The starting design was a helical minibinder of 70 residues that laid its first helix across the β-strands of its target, an adhesin domain-containing protein from Acinetobacter. All structures and binding effects described here were inferred by computation, not observed in experiments.

Target sequence: MSDIQQKLKLRELEIVDEHDQPRIRLSVEQGLASIQLLNLQGEVGARIELDQAGFSKIQLASITEPLLNVKLEMDPKGSHIKFDHQNGASNYLFLNNQGASGLVMLDAQQQRKFAATVSEQGVLKIDQ

Starting binder sequence: NELSSEEQYEEDMDEESRRTRREYERVLEILREEVRRGESSVSEEDRRFDDEFFRRNGVDESQVLRVVQR

Folding the sequences together gives this model.
Amino acid sequence: MSDIQQKLKLRELEIVDEHDQPRIRLSVEQGLASIQLLNLQGEVGARIELDQAGFSKIQLASITEPLLNVKLEMDPKGSHIKFDHQNGASNYLFLNNQGASGLVMLDAQQQRKFAATVSEQGVLKIDQ
Amino acid sequence: NELSSEEQYEEDMDEESRRTRREYERVLEILREEVRRGESSVSEEDRRFDDEFFRRNGVDESQVLRVVQR
Repeated sequence: MSDIQQKLKLRELEIVDEHDQPRIRLSVEQGLASIQLLNLQGEVGARIELDQAGFSKIQLASITEPLLNVKLEMDPKGSHIKFDHQNGASNYLFLNNQGASGLVMLDAQQQRKFAATVSEQGVLKIDQ
Repeated sequence: NELSSEEQYEEDMDEESRRTRREYERVLEILREEVRRGESSVSEEDRRFDDEFFRRNGVDESQVLRVVQR
């Protein structure tokens, strides 16, 4: 008696709260496929994206100060998890296309306070 | 000499962080100027920069303005 819907084809889907405010959006716009979670002001606090060239990211952004950003990203040169503070402080873990990797921490003045990297030749370097 | 692949990748990420700081400081300066004059007198280019920053970072402008007014 019941029938399971097998397939929907949409360009956009919004899931709204009880006040008709969009809170979840699925879309493809200008070649960018995305899943977005929206706050009550319509700002995107979290997203998963895949662009037309096949590069993807998962991104979390704070909606109040301090402005923080966390992303897991595939870009043309490699992959990384990166934390950013509005003041320029950051840290990141990466693995690039050549197989080199690292963990790096920078303060707001872009001073490298810790770096542990493995070169594409497998050489470990630790700087403090 | 030529940067290694890991050094180039690191520099790309460090430049992104420097840009984030510069963009935030520019937004703060624009908002400080608005408060000081009591009205919006900033250029169209500065307003487009504000819009892009807020869009990219998901920022509530009122929260940033509270910081500027201290």

Along that helix, the binder's E6, Y9, E10 and M13 gathered around target F94, with M13 also reaching target Y92. Salt bridges flanked this aromatic patch, joining binder E10 and D14 to target R112, binder D12 to target K77, and binder E16 to target K71 and K82. Each trial was compared with the template, the best design up to that point.

The first trial made R21→Q in the binder's first helix, where arginine had rested against target N87 and hydrogen-bonded to the backbone of A108. Upon this substitution, the complex was predicted to form about as readily, and the template stayed. The binder shifted, and glutamine bonded to target Q110 and the backbone of N87, apparently trading one set of polar contacts for a comparable one.

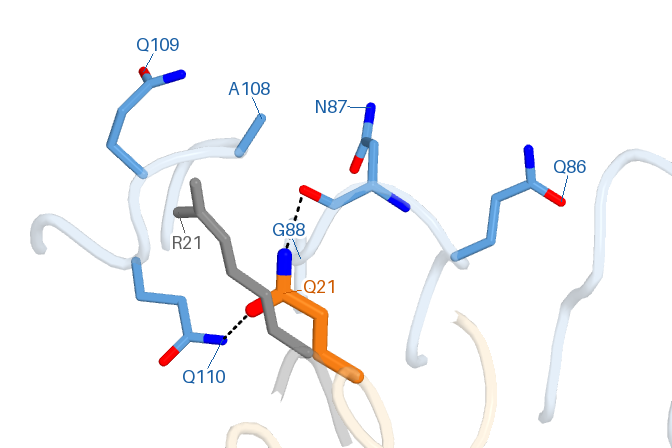
R21→Q beside target N87, A108 and Q110, with the old side chain gray, the new one orange and target residues blue. Dashes in these pictures mark polar contacts in a single prediction; the text follows the consensus of the predictions, so the two can differ.

The second trial paired D60→S, in a binder loop, with Q63→T, in the third helix. Neither original residue had a lasting contact with the target. For this variant, the predicted affinity improved, and both substitutions entered the template. Serine hydrogen-bonded to target E43, while threonine grazed target I63, T64 and E65. Replacing a carboxylate with a hydroxyl near an acidic loop plausibly helped, although the two contributions could not be separated.

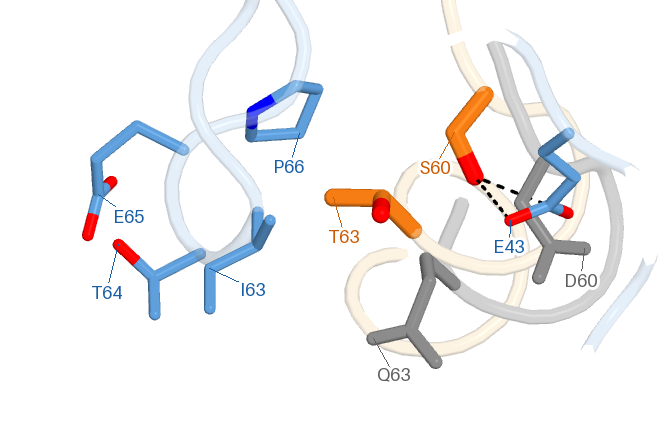
D60→S and Q63→T near target E43 and I63 to P66, with the old binder laid onto the new pose.

The third trial introduced E10→W in the first helix. Glutamate had touched target F94, made a backbone hydrogen bond with Y92 and paired with R112. In silico, the substitution lowered affinity, and it was dropped. Tryptophan spread over target Y92, V104, R112, A115 and T117, but gave up the salt bridge and the F94 contact. Its rigid indole probably fitted the site poorly despite its wider reach.

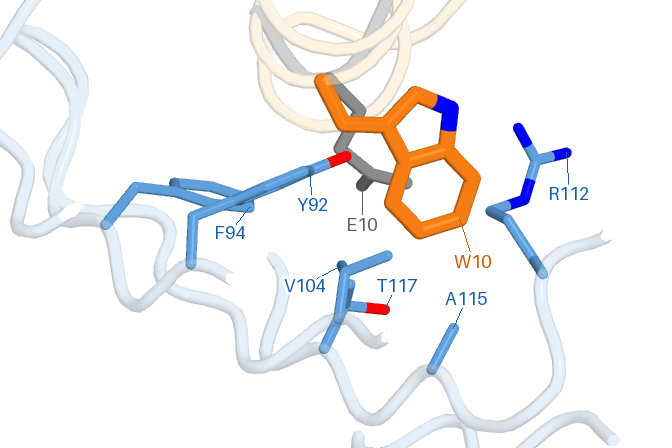
E10→W among target Y92, F94, V104, R112, A115 and T117.

The fourth trial changed the same glutamate, E10→T, together with V67→I at a third-helix position that had no regular target partner. The modelled complex formed about as readily, so neither was retained. Threonine lay against target Y92 and F94 and hydrogen-bonded to R112, while isoleucine reached target P66. These gains may have balanced the loss of salt bridges, including that between binder E16 and target K82.

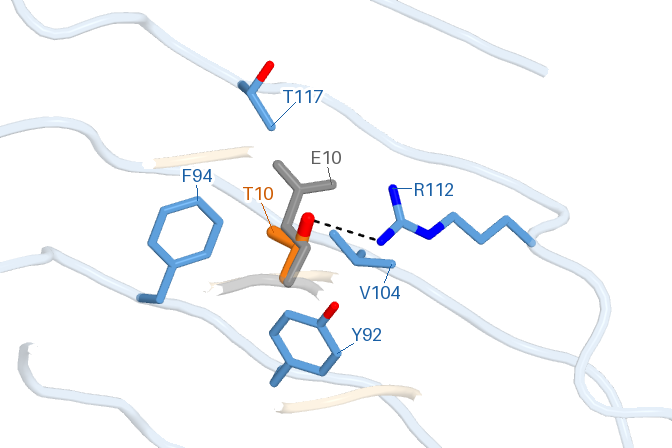
E10→T beside target Y92, F94 and R112.

The fifth trial lengthened a first-helix acid, D14→E. Aspartate had hydrogen-bonded to target Y92, touched L106 and formed a salt bridge with R112. The variant's computed affinity improved, and it became the template. Glutamate preserved all these interactions and also settled against target Y92 and R112. The extra methylene probably allowed closer packing while leaving the carboxylate with its partners.

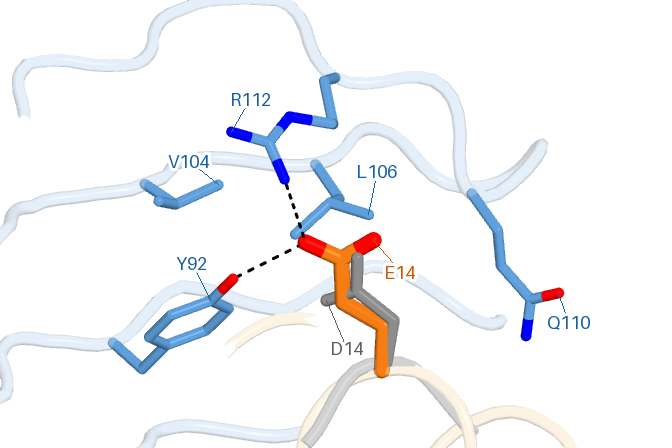
D14→E beside target Y92, L106 and R112.

The sixth trial made T63→H in the third helix, where threonine by then bonded to target E43 and touched P66. In silico, affinity was essentially unaltered, and threonine stayed. Histidine leaned on target I63, T64 and P66 and bonded to the backbone of T64, suggesting that this loop could accommodate either polar side chain.

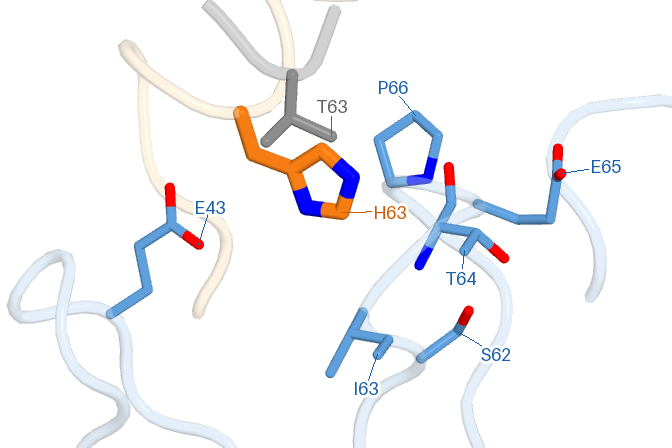
T63→H near target E43, I63, T64 and P66.

The seventh trial combined S17→E in the first helix with S60→K in the loop. Binder S17 had hydrogen-bonded to target K82 and D84, and binder S60 to target E43. Upon these substitutions, the complex was predicted to form far less readily, and both were discarded. Glutamate paired with target K82 but brought its charge close to D84, while lysine touched target E43 without the former hydrogen bonds. Repulsion at one site and lost bonds at the other could each have contributed.

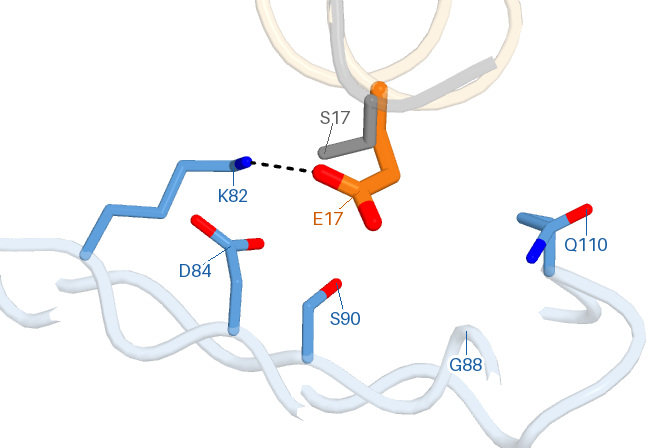
S17→E beside target K82, D84 and S90.

The eighth trial made D12→E, at the first-helix acid that paired with target K77. For this variant, the predicted affinity held steady, leaving the template unchanged. Glutamate kept the salt bridge and added some packing along the lysine. With so flexible a partner, the length of the acid seemed to matter little.

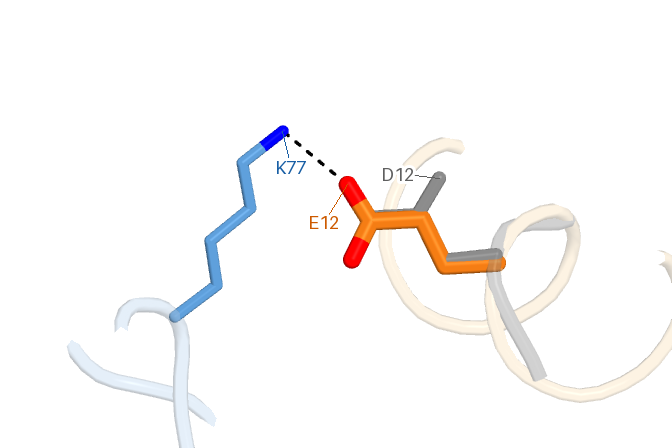
D12→E beside target K77.

The ninth trial placed a charge in the third helix, V64→K, where valine had only brushed target P66. The substitution lowered the computed affinity and was set aside. Lysine found no lasting partner on the target. A nonpolar residue may have suited the proline's surroundings or the binder's own fold better, but so faint a contact did not explain the result.

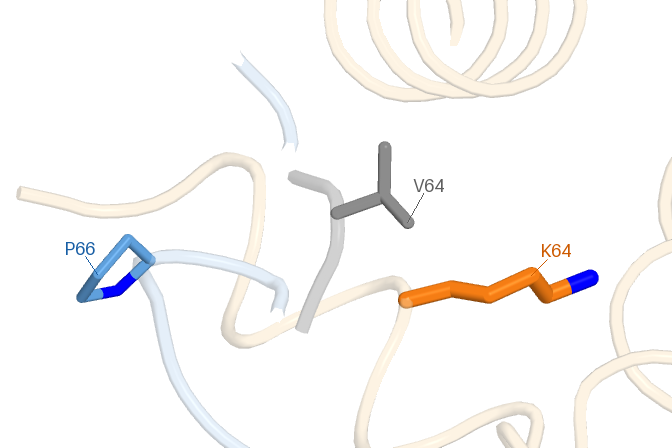
V64→K near target P66.

The tenth trial made Y9→L in the first helix. Tyrosine had nestled among target K77, F94 and N96, hydrogen-bonding to D75, H80 and the backbone of G78 and S79. Upon its replacement, the modelled complex formed far less readily, and tyrosine was kept. Leucine retained much of the packing but none of those bonds, and binder S5 lost its own bonds to target N96 and E120. The site evidently favored a ring carrying a hydroxyl over a purely nonpolar group.

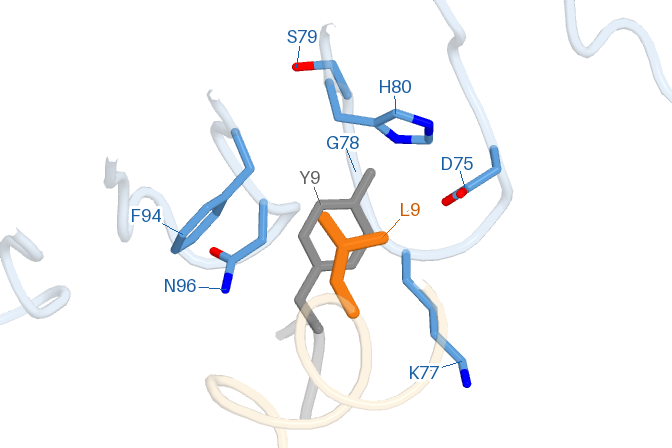
Y9→L among target D75, K77, G78, S79, H80, F94 and N96.

The eleventh trial reversed a charge early in the first helix, E6→R. Glutamate had lain against target F94, A100 and S119, near the like-charged E120. The variant's predicted affinity declined, and it was not adopted. Arginine still touched target F94 and A100 but left S119 to bond with T117, and binder M13 lost its contact with target F94. Disturbed packing may have outweighed any relief of repulsion.

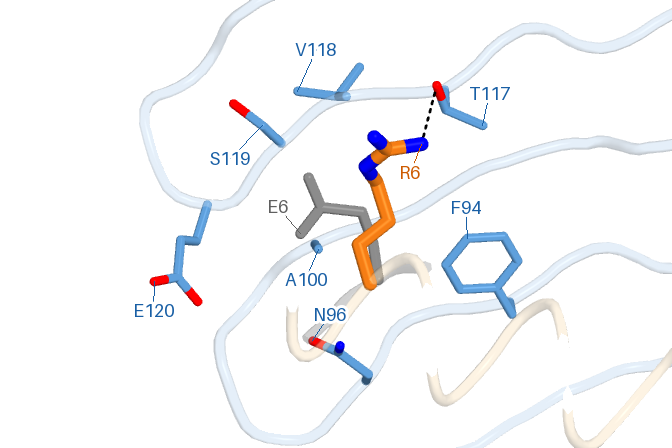
E6→R near target F94, A100, T117, S119 and E120.

The twelfth trial made F53→T in the second helix, where phenylalanine had rested on target L67. In silico, this lowered affinity, so phenylalanine remained. Threonine made no persistent target contact, and binder E16 lost its salt bridges to target K71 and K82. The large hydrophobic ring had probably helped to seat the binder as a whole.

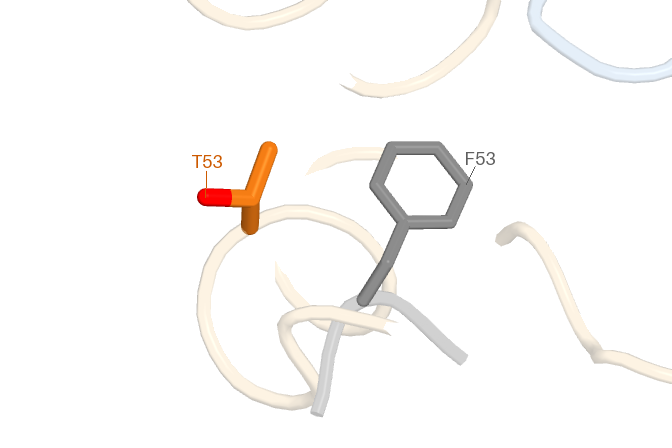
F53→T with the old binder laid onto the new pose and no target residue near enough to be drawn.

The thirteenth trial joined E6→R to F53→M, replacing the glutamate beside target F94, A100 and S119 and the ring on target L67. The complex was predicted to form less readily, and the template stood. Arginine again exchanged target S119 for T117, and methionine only skimmed target L67. Since E6→R had been unfavorable alone, the part played by methionine remained uncertain.

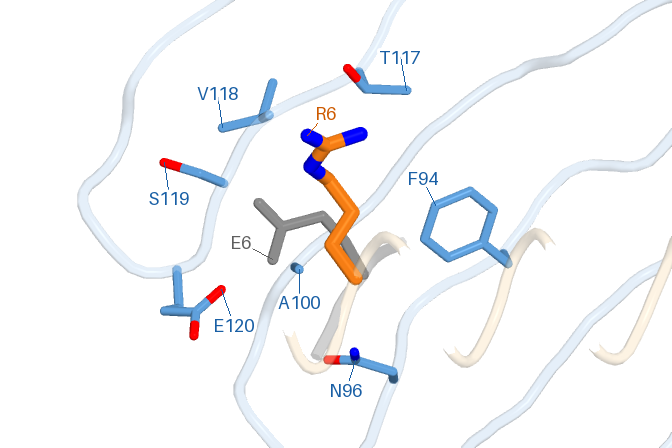
E6→R among target F94, A100, T117 and S119.

The fourteenth trial made E6→F, putting an aromatic ring where glutamate had met target F94, A100 and S119. For this variant, the computed affinity declined sharply, and it was rejected. Phenylalanine lost those contacts and merely grazed target N96, while binder S5 came away from target N96 and Q98. The ring apparently could not occupy the space used by the slimmer glutamate and unsettled this end of the helix.

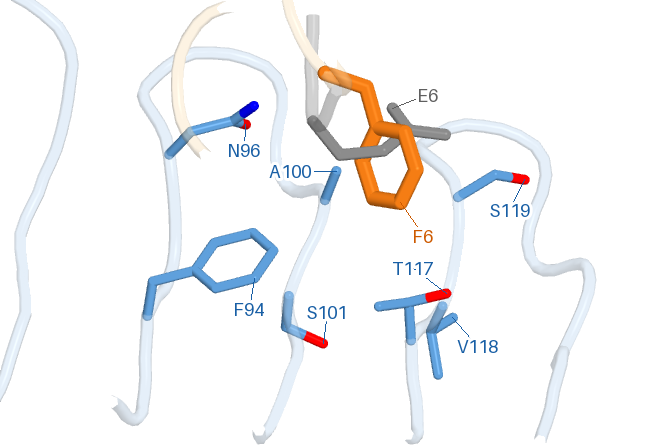
E6→F near target F94, N96, A100 and S119.

The fifteenth trial made E10→T alone, where glutamate now touched target Y92 and F94 and paired with R112. In silico, the substitution raised affinity, and it joined the template. Threonine stayed against both target rings, made a backbone hydrogen bond with Y92 and held R112 through a hydrogen bond. A compact polar residue may have fitted better once binder E14 lay against that arginine. The fourth trial had lacked E14 but had also carried V67→I, so either difference could account for the contrast.

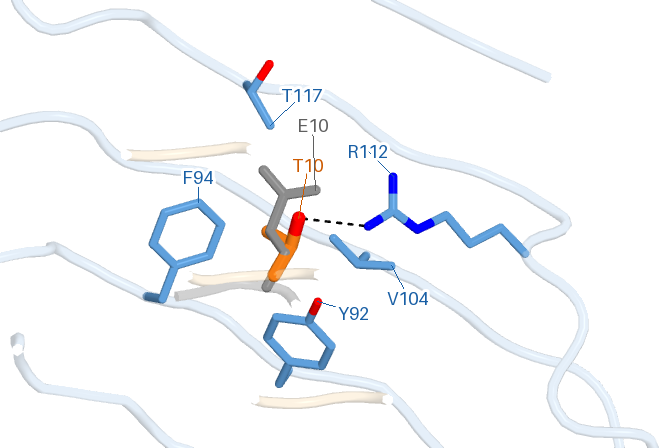
E10→T among target Y92, F94, V104 and R112.

The sixteenth trial combined E14→I and R18→A in the first helix. Glutamate had engaged target Y92, L106 and R112, whereas arginine had scarcely reached target Q110. Upon these substitutions, the modelled complex formed less readily, and neither was kept. Isoleucine retained only target L106, and alanine had no regular partner. The lost hydrogen bond and salt bridge at binder position 14 were the likelier cause, though they were not tested separately.

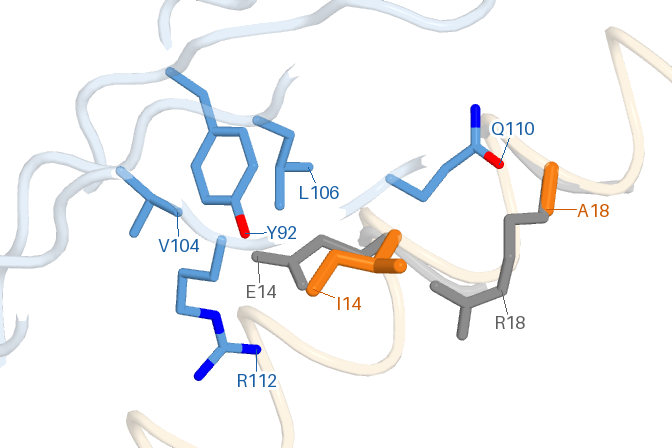
E14→I and R18→A near target Y92, L106, Q110 and R112.

The seventeenth trial paired T10→M with the loop substitution V59→I. Threonine had contacted target Y92, F94 and R112, and valine had touched target P66. The variant's predicted affinity held steady, and the template was unchanged. Methionine gave up the hydrogen bond to target R112 but kept both rings and reached V104 and T117, while isoleucine stayed on target P66. Unlike tryptophan, the flexible methionine seemed able to adapt to the site.

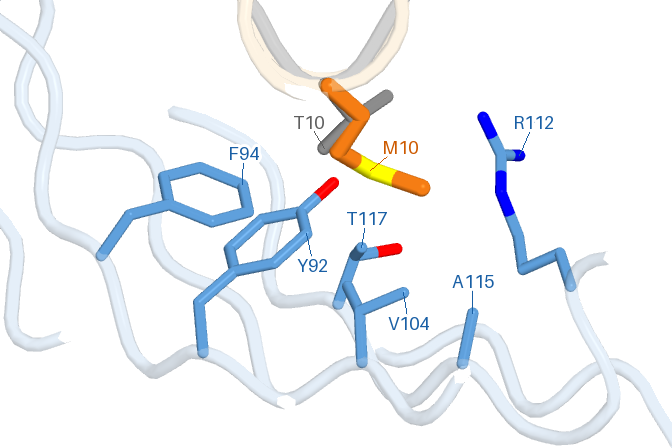
T10→M among target Y92, F94, V104, R112 and T117.

The eighteenth trial made R56→D in the second helix and V64→F in the third. Arginine had lightly touched target K57, and valine now sat against target P66. In silico, the pair lowered affinity greatly and was discarded. Yet aspartate formed a salt bridge with target K57 and backbone hydrogen bonds with Q59 and K71, and phenylalanine remained on target P66. The contacts did not explain the loss or single out either substitution.

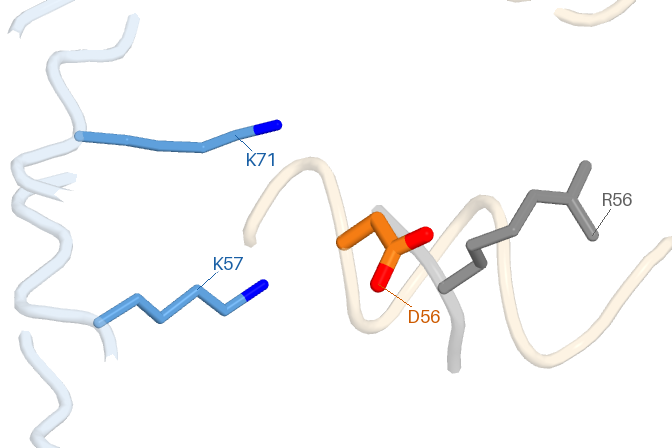
R56→D beside target K57 and K71.

The nineteenth trial combined E11→R and R21→Y in the first helix. Binder E11 had grazed target R112, while binder R21 had lain against target L67 and G88 and bonded to the backbone of Q86. The complex was predicted to form less readily, and the pair was dropped. The new arginine found no lasting partner, and tyrosine touched target N87, G88 and Q110 without the backbone bond. That missing bond, or a positive charge near target R112, might have been responsible.

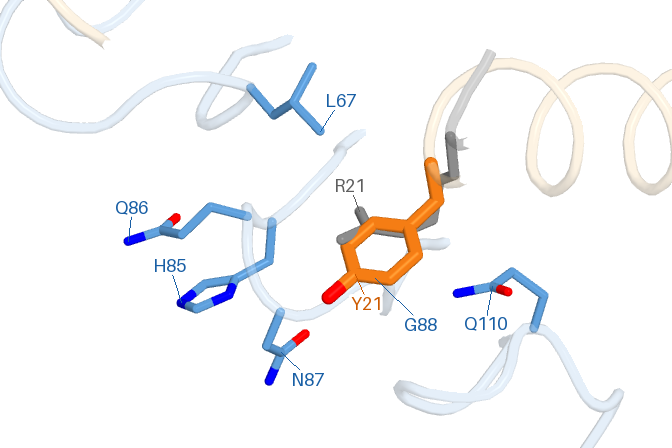
R21→Y near target L67, Q86, N87, G88 and Q110.

The best design overall was the template from the fifteenth trial. It carried E10→T, D14→E, D60→S and Q63→T, had a confidently modelled interface, and was predicted to bind far better than the starting design.

Final binder sequence: NELSSEEQYTEDMEEESRRTRREYERVLEILREEVRRGESSVSEEDRRFDDEFFRRNGVSESTVLRVVQR

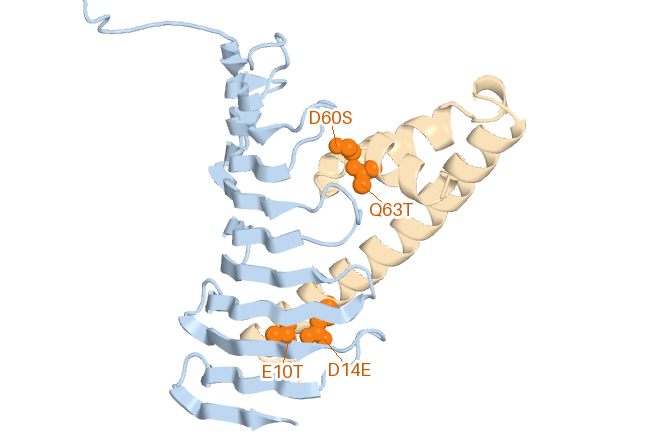
The final complex, with the target pale blue, the binder pale orange and the side chains that differ from the start as orange spheres.

For this target, the predictions favored a helix that covered Y92 and F94 while satisfying the polar groups around them. On the binder, that meant tyrosine at position 9 for the hydrogen bonds around target D75 and H80, and glutamate at 6, despite the nearby target E120. Threonine at binder position 10 and glutamate at 14 shared target Y92 and R112, with methionine apparently tolerated at 10, and either acid served at 12 opposite target K77. On the evidence of paired substitutions, small hydroxyl-bearing residues suited binder positions 17 and 60, near target D84 and E43. Beside the target loop bearing P66 and L67, the models preferred threonine or histidine at binder position 63, valine at 64 and phenylalanine at 53.

The predictions argued against leucine at binder position 9, arginine or phenylalanine at 6, tryptophan at 10, threonine at 53 and lysine at 64, and, less certainly, against an acid at 17 or a nonpolar residue at 14. They favored modest changes in side-chain size that preserved the packing on the target's aromatic rings and gave the neighboring charged groups a hydrogen-bonding partner.